Designing a minibinder against a tail assembly chaperone protein

Target sequence: MDKKLLDALAAKAEQRKADKAKAKQFEVGGQMLDFVKIGHTAQLDAYEAFIEASGNVSTSLSIAAQVIYDCCPALQEPALHAALGITDPYDTVWALMSVREVNVLGQQIFAWLELLPEDENAKAEQDPAKN

Starting binder sequence: SESILERILKLLKRLKDEVSEESIDEAIEQLRELSEEGTEESKKFIENALEILEEALKNPEHSDDLLDILQFILRFFFFAEDNR

In silico complex, binder last:
């Protein structure tokens, strides 16, 4: 078997596996919820908006909250919005999460979307045998 | 030579090691000096960082959280520049 053909087939198999594993769980309001990567256009929109915010805290955290919302189908449920009395869907995040929680989860989501390098502390917690 | 962003990152790291009114005031002074040296883009960023530090002075119980937010923002911009 040609090594190039084997490598190409293996790469394709890894891509299909990665596509099926696009969902990841993160904690919101004490519950582990499924998160799904947003499309590349939405990722680019978030990246450019964060650049344009130019270090403004309110704008930067609003973008992080919007990305959290857009990646989490459970937060997008109309029944949840109705139960919380929400008219602006992005306020769902602020109804369930503090500023500190949005800052932490936003960084985890940005790293997951490859918009930020992975946090070294998060790696250490995922491997508790490591000192 | 050290960039404006690198100098702000060093300042924030030092500040996060020991947060106090004195260290925040010192950081504000240093950022104001950096603002005079910078481009239009860096001046806007530094103005936003100053707002965070001034808010930390007004609300000392939130200072750790405000500095963590500034760190998120700085890490993003540093990563964005590295990938250019």
């Amino acid at each position: 078997m040609d090594k190039k053909l084997l490598d190409a087939l293996a790469a394709k198999a890894e891509q299909r596996k990665a596509d099926k594993a696009k969902a990841k769980q993160f904690e919101v309001g004490g519950q582990m919820l499924d998160f799904v990567k947003i499309g590349h256009t939405a990722q680019l929109d978030a990246y450019e908006a964060f650049i344009e915010a130019s270090g403004n805290v309110s704008t930067s955290l609003s973008i992080a909250a919007q990305v959290i919302y857009d990646c989490c189908p459970a937060l997008q449920e109309p029944a949840l919005h109705a139960a919380l009395g929400i008219t602006d869907p992005y306020d769902t995040v602020w109804a369930l999460m503090s500023v500190r929680e949005v800052n932490v989860l936003g960084q985890q989501i940005f790293a997951w979307l490859e918009l930020l390098p992975e946090d070294e502390n998060a790696k250490a917690e995922q491997d508790p045998a490591k000192n | 030579s050290e960039s404006i962003l690198e100098r702000i990152l060093k300042l924030l790291k030092r500040l996060k090691d020991e947060v106090s009114e004195e260290s925040i005031d010192e950081a504000i002074e240093q950022l104001r000096e950096l603002s005079e040296e910078g481009t239009e883009e860096s001046k806007k960023f530094i103005e936003n960082a100053l707002e965070i530090l001034e808010e930390a002075l007004k609300n000392p119980e939130h200072s750790d959280d405000l500095l963590d937010i500034l760190q998120f923002i700085l890490r993003f911009f540093f990563f964005a520049e590295d990938n250019r």

All structures and effects on binding described here are estimates from structure prediction, not measurements.

1. The first variant applies N48H and F72M to the starting binder, which serves as the reference. Binder Asn48, in helix 3, hydrogen-bonds to the backbone of target Ser54. Binder Phe72, in helix 4, lies against target Phe50, Asn103, Gly106, Gln107, Phe110 and Leu116. The predicted outcome is a steep decline in binding. No reliable bound arrangement emerges, so the loss cannot be traced to either change.

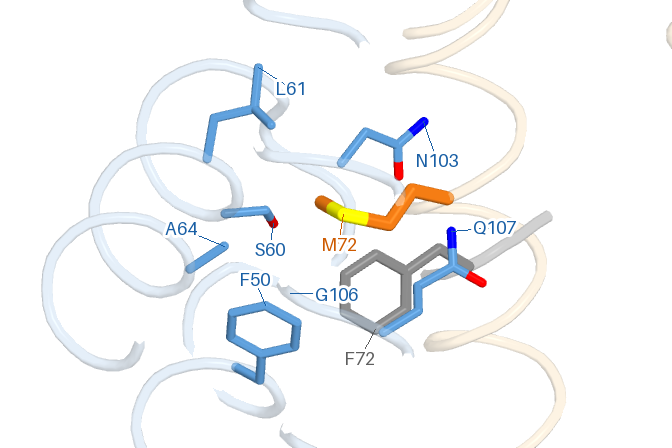
F72M near target Phe50, Asn103 and Gln107, with the old side chain gray, the new one orange and target residues blue. Here and below, any dashes link polar atoms that lie close in one sampled model; the text counts only contacts that most of the models share.

2. D65Y, R75Y and F76Y all alter binder helix 4. Asp65 forms a salt bridge with target Arg100, Arg75 hydrogen-bonds to target Gln107 and the Pro117 backbone, and Phe76 rests among target Tyr47, Phe50, Ile51 and Phe110. Introducing these tyrosines greatly decreases predicted affinity. The binder again has no dependable placement. Removing charged partners or putting a hydroxyl into a hydrophobic patch could each be costly.

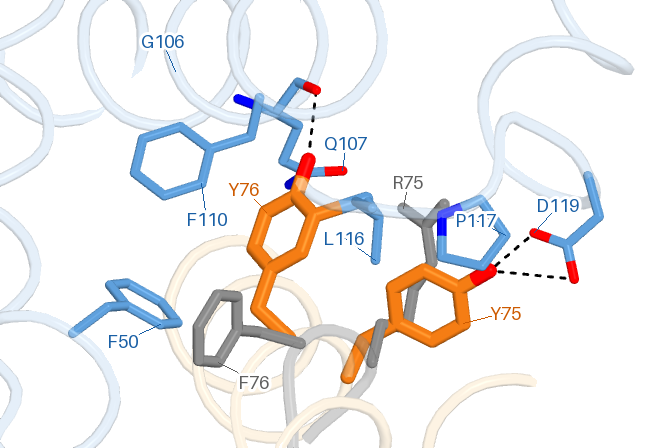
F76Y and R75Y near target Phe50, Gln107, Phe110 and Pro117.

3. E41N changes a helix 3 residue that grazes target Ser54, and I69S replaces a helix 4 residue touching target Val57, Leu61 and Asn103. Modelled affinity is lower than that of the reference. Binder Asn41 makes no lasting contact, while Ser69 stays beside Val57 and Leu61 and hydrogen-bonds to Asn103. That bond may be poor compensation for a hydrophobic side chain next to valine and leucine.

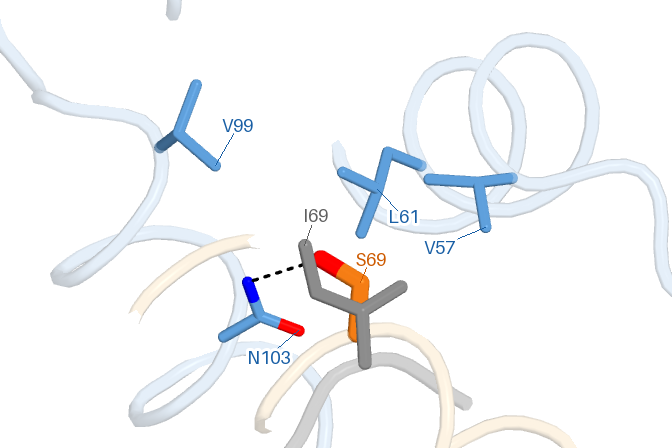
I69S near target Val57, Leu61 and Asn103.

4. F45I and F79Y act on binder residues facing different target loops: Phe45 meets Ser54 and Gly55, and Phe79 meets Leu115, Leu116 and Pro117. For predicted binding, the pair is beneficial. Binder Ile45 only brushes Ser54, and Tyr79 keeps the partners of the old ring, so the contacts do not explain the gain. Both changes enter the reference.

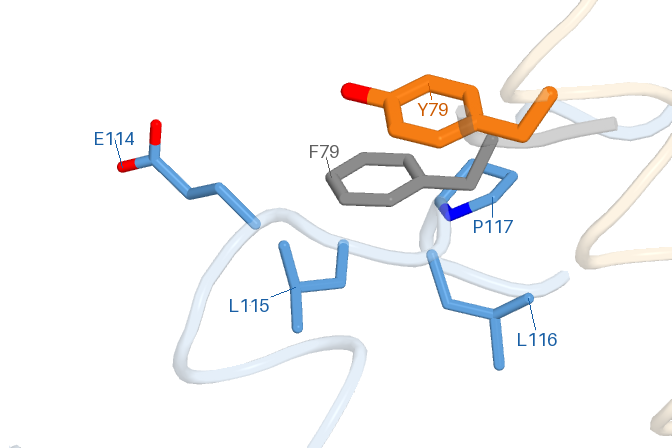
F79Y beside target Leu115, Leu116 and Pro117, with the old binder superimposed on the new pose.

5. D68Q and I69P alter neighbors in helix 4. Binder Asp68 has a backbone hydrogen bond with target Asn103, and Ile69 touches target Val57, Leu61 and Asn103. The prediction makes this variant a loser by a wide margin. Binder Gln68 keeps the bond and reaches target Arg100, but Pro69 touches only Val57, from which binder Ile52 separates. Looser contact in this region may account for the decline.

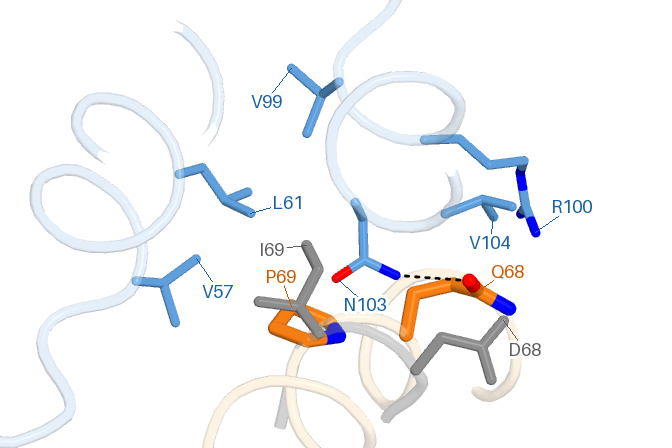
I69P and D68Q near target Val57, Leu61, Arg100 and Asn103.

6. I69P is now paired with I52T, in helix 3. Both binder isoleucines touch target Val57, and Ile69 also reaches Leu61 and Asn103. The computed effect on binding is positive. Thr52 and Pro69 preserve these contacts, although the backbone bond from binder Asp68 disappears. Proline often disrupts helices but can be accommodated near their beginnings, as it may be here. Its result evidently depends on the accompanying change, and neither change can be credited alone. Both are carried forward.

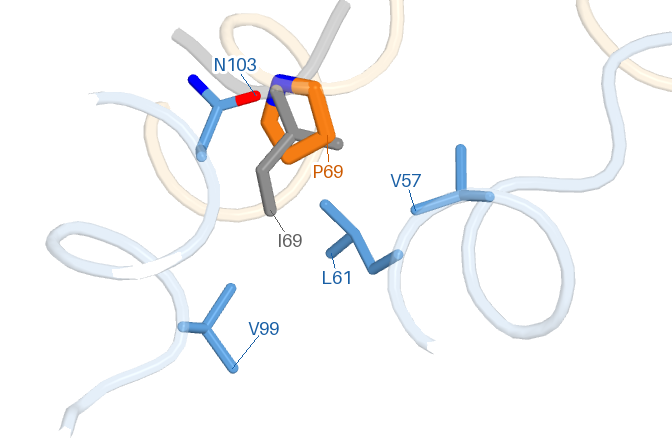
I69P near target Val57, Leu61 and Asn103.

7. The next changes are D65E and F72V. Binder Asp65 now only skims target Val99 and Arg100, while Phe72 spans the surface from target Phe50 to Gln107, Phe110 and Leu116. The expected outcome is a large decline in binding. Binder Glu65 remains marginal, Val72 reaches only Gln107, and Arg75 loses its hold on Gln107 and Leu116. Valine is probably too short to replace the ring, and a new salt bridge from binder Asp68 to Arg100 does not rescue the variant.

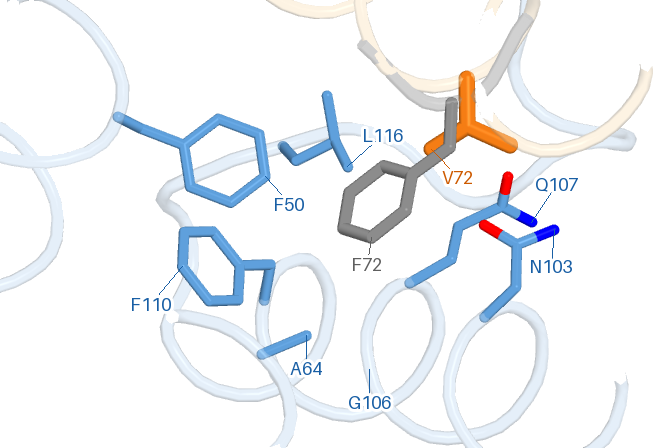
F72V near target Phe50, Gln107, Phe110 and Leu116.

8. I73Y enlarges a helix 4 residue fitted against target Phe50, Gly55, Val57 and Ser60, while Y79F removes a hydroxyl beside target Leu115, Leu116 and Pro117. Introducing them sharply decreases predicted affinity. Binder Phe79 keeps its partners. Tyr73 hydrogen-bonds to the backbone of target Ile51 and Ser54 but leaves Val57 and Ser60, and binder Phe77 loses Ser54. The larger ring may not fit the space that isoleucine fills.

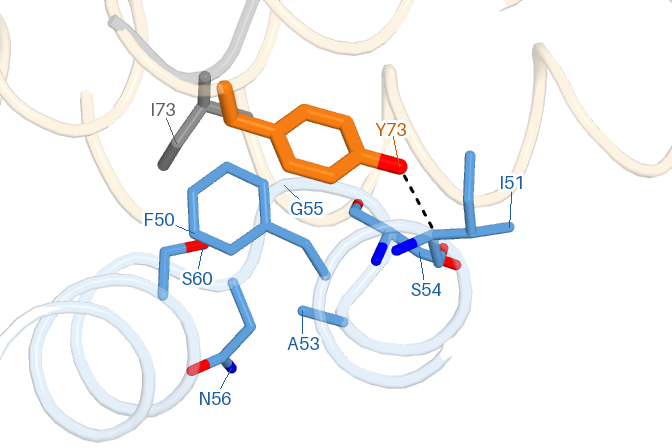
I73Y near target Phe50, Ile51, Ser54 and Gly55.

9. I8A and D17E lie in binder helix 1, with no persistent target contact. They accompany A80V in helix 4, where alanine touches target Tyr47. Modelled affinity is higher than that of the reference. Binder Val80 reaches both Tyr47 and Ile51, and the backbone bond between binder Asp68 and target Asn103 returns. Valine plausibly covers more of the hydrophobic patch, although the distant changes may also contribute. All three join the reference.

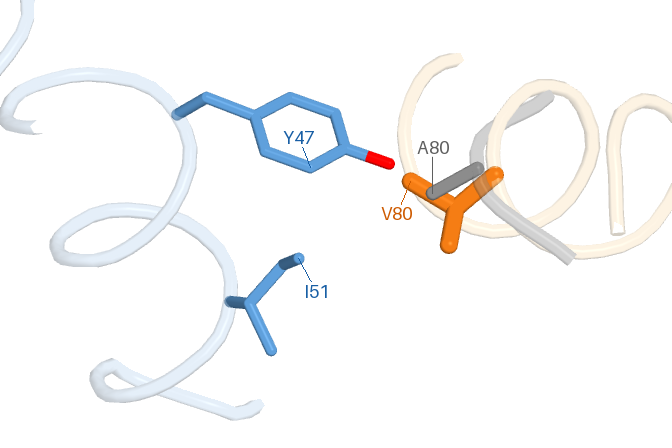
A80V beside target Tyr47 and Ile51.

10. This variant combines P69N, F77Y and Y79W. Binder Pro69 touches target Val57, Leu61 and Asn103, Phe77 touches Ile51 and Ser54, and Tyr79 lies along Leu115 to Pro117. For predicted binding, the combination is strongly detrimental. Binder Asn69 hydrogen-bonds to Asn103 and Tyr77 to the target backbone at Phe50, Ser54 and Gly55, while Trp79 loses Leu115 and Asp68 loses its backbone bond. Polar groups must shed water to enter an interface, and the new bonds may not repay that cost.

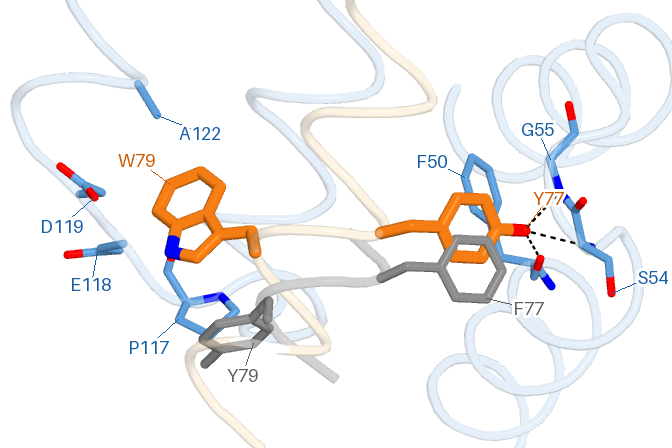
F77Y and Y79W near target Phe50, Ser54, Gly55 and Pro117.

11. F72W enlarges the binder ring lying against target Phe50 and Phe110. R75A removes a side chain that forms a salt bridge with target Asp119, at a position also hydrogen-bonded to Gln107 and the Pro117 backbone. In the model, this pair is a heavy loser. Binder Trp72 keeps the hydrophobic partners and hydrogen-bonds to Asn103, but Ala75 touches only target Glu120. Loss of the arginine's polar network is a likely cause, though tryptophan's bulk may contribute.

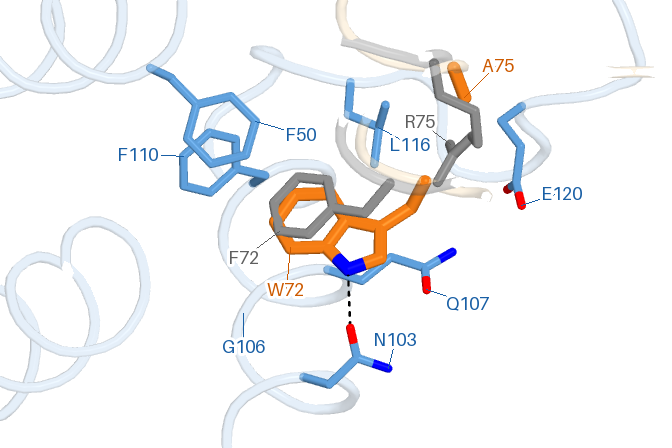
F72W and R75A near target Phe50, Asn103, Phe110 and Glu120.

12. F76P, F77L and Y79L replace three binder rings. Phe76 sits among target Tyr47, Phe50, Ile51 and Phe110, Phe77 meets Ile51 and Ser54, and Tyr79 meets the Leu115 to Pro117 loop. The predicted effect on binding is strongly negative. Binder Leu77 keeps its partners, Pro76 loses Ile51 while reaching Leu116, and Leu79 turns to Tyr47. A proline this far into helix 4 may distort it, besides covering less surface than phenylalanine.

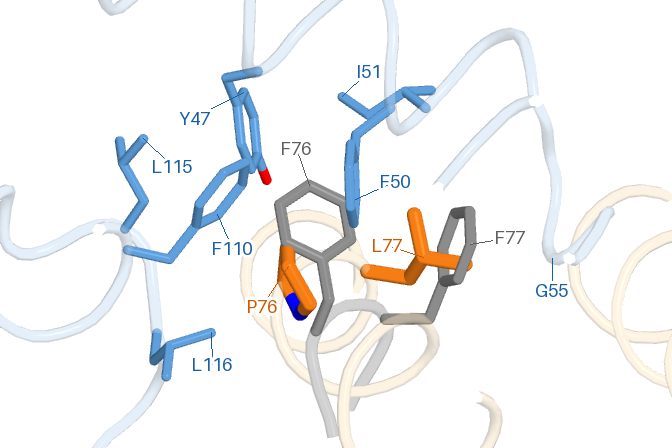
F76P and F77L near target Tyr47, Phe50, Ile51 and Phe110.

13. N48Y, P69S and R75Y alter separate regions. Binder Asn48 bonds to the target Ser54 backbone, Pro69 lies against target Val57 and Leu61, and Arg75 engages target Gln107, Pro117 and Asp119. The computed outcome is a severe decline in binding. The complex is too uncertain for its contacts to be read, although tyrosine at binder position 75 cannot supply the positive charge that pairs with Asp119.

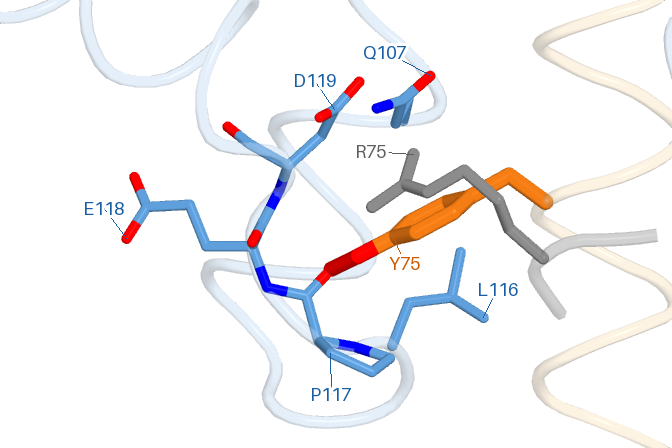
R75Y near target Gln107, Pro117 and Asp119.

14. E6P, away from the target in binder helix 1, accompanies F76L and Y79E. Binder Phe76 covers target Tyr47, Phe50, Ile51 and Phe110, and Tyr79 touches Leu115 to Pro117. Introducing these changes greatly decreases expected affinity. The binder settles differently: Leu76 touches only Phe50 and Leu116, Glu79 only Pro117, and Arg75 loses its bond to the Pro117 backbone. Leucine may underfill the aromatic site, while proline could also disturb helix 1.

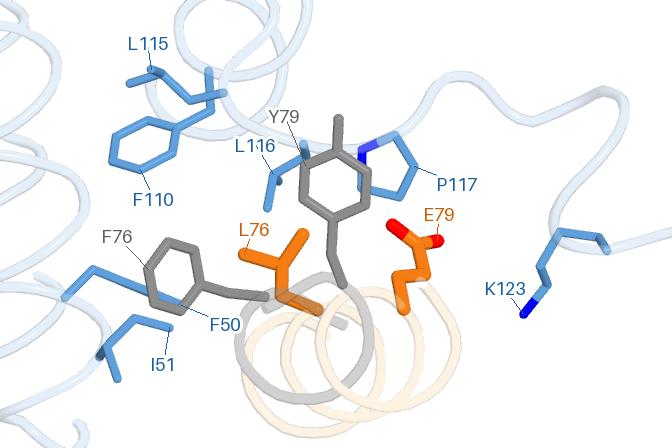
F76L and Y79E near target Phe50, Leu116 and Pro117.

15. D65F, R75Y and F76W act along helix 4. Binder Asp65 touches target Val99, Arg75 bonds to Gln107, Pro117 and Asp119, and Phe76 occupies the patch around Phe50. Predicted affinity is lower than that of the reference. Binder Phe65 hardly reaches Val99, and Tyr75 retains only Leu116. Trp76 keeps the old partners, adds Leu116 and hydrogen-bonds to the Leu115 backbone. This is a milder decline than in the other R75Y variants, so tryptophan may be tolerated while the missing arginine does the harm.

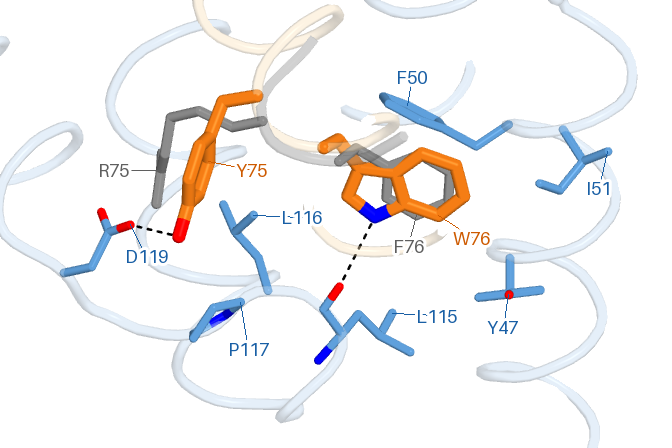
F76W and R75Y near target Tyr47, Phe50, Leu115 and Asp119.

16. K44I changes a helix 3 residue resting on target Ser54, and F72R puts a charge in place of the binder ring beside target Phe50, Phe110 and Leu116. For modelled binding, the pair is highly detrimental. The binder repositions, with Ile44 grazing Ser54 and Arg72 engaging only target Gln107, to which binder Arg75 no longer bonds. A charged side chain seems poorly suited to this largely hydrophobic site.

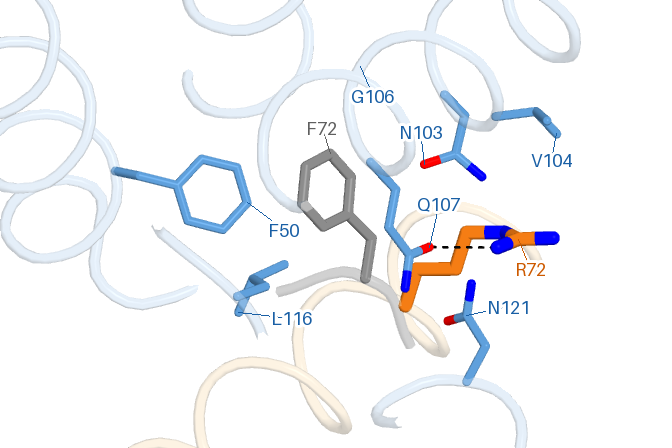
F72R near target Phe50, Gln107 and Leu116.

17. Q71R alters a helix 4 residue that lightly touches target Asp119, and F76V shrinks the binder residue covering target Tyr47, Phe50, Ile51 and Phe110. The prediction marks this variant as a loser by a large margin. Binder Arg71 finds no stable partner, and Val76 gains Leu116 but gives up Tyr47 and Ile51. As with leucine, hydrophobic character without the reach of a ring appears insufficient.

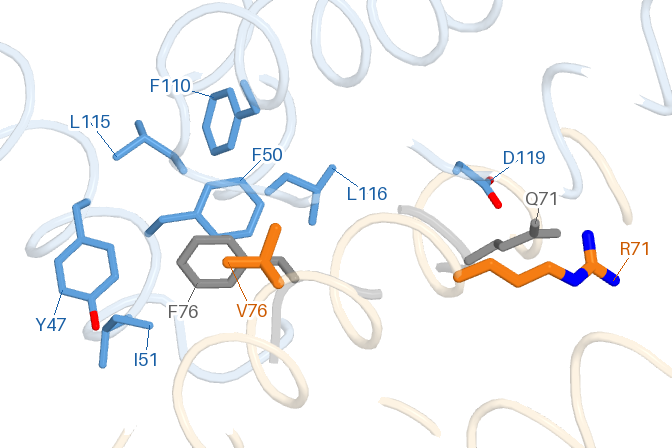
F76V and Q71R near target Tyr47, Phe50, Ile51 and Asp119.

18. R14K, in binder helix 1 and away from the target, accompanies Y79N, at the position touching target Leu115, Leu116 and Pro117. The predicted effect on binding is roughly neutral. Binder Lys14 stays out of the interface, and Asn79 retains only Pro117. The ring's contacts with the two leucines therefore seem dispensable. The reference is kept.

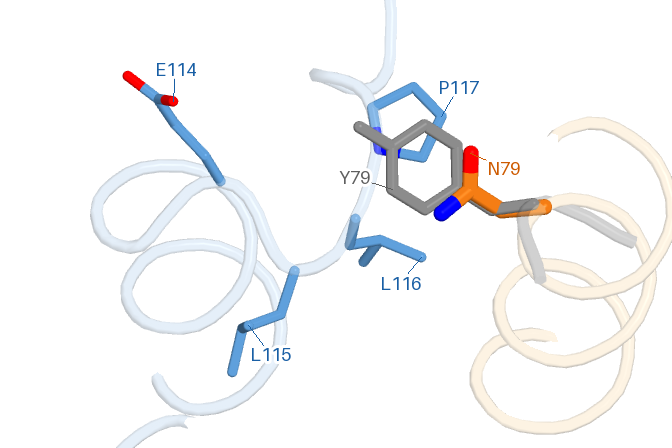
Y79N beside target Leu115, Leu116 and Pro117.

The best design overall is variant 9, which carries I8A, D17E, F45I, I52T, I69P, F79Y and A80V. It is predicted to bind far better than the starting design, and its interface is modelled with confidence.

Final binder sequence: SESILERALKLLKRLKEEVSEESIDEAIEQLRELSEEGTEESKKIIENALETLEEALKNPEHSDDLLDPLQFILRFFFYVEDNR

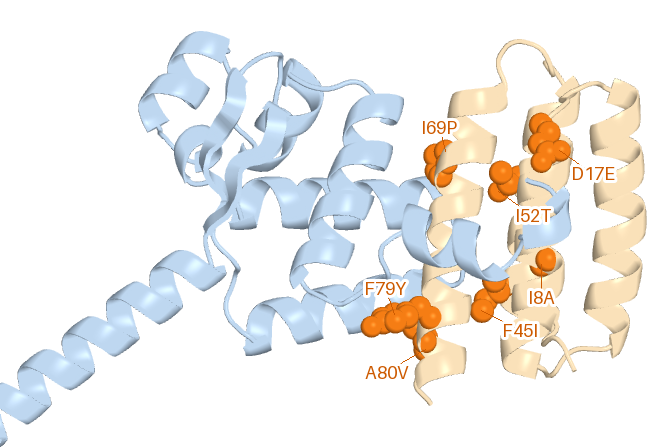
The whole final complex, with the target pale blue, the binder pale orange and side chains that differ from the start shown as orange spheres.

The predictions favor a binder whose helix 4 covers the target's hydrophobic surface at Tyr47, Phe50, Ile51, Phe110 and Leu116. Phenylalanines at binder positions 72 and 76 form the center of this interface, flanked by Ile73, Phe77 and the small hydrophobic Val80. Binder position 75 favors arginine, which combines hydrogen bonds to target Gln107 and Pro117 with a salt bridge to Asp119. Position 69 suits a nonpolar residue against target Val57 and Leu61, including proline in the context of Thr52. From helix 3, binder Asn48 supplies a hydrogen bond to the target Ser54 backbone, whereas position 79 tolerates either an aromatic ring or a small amide.

Because the changes were made in groups, these preferences remain inferences. The predictions argue against smaller or charged residues at binder position 72, nonaromatic residues at 76, removal of Arg75, and polar replacements at 69, 73 or 77 whose extra hydrogen bonds may come at the expense of hydrophobic fit.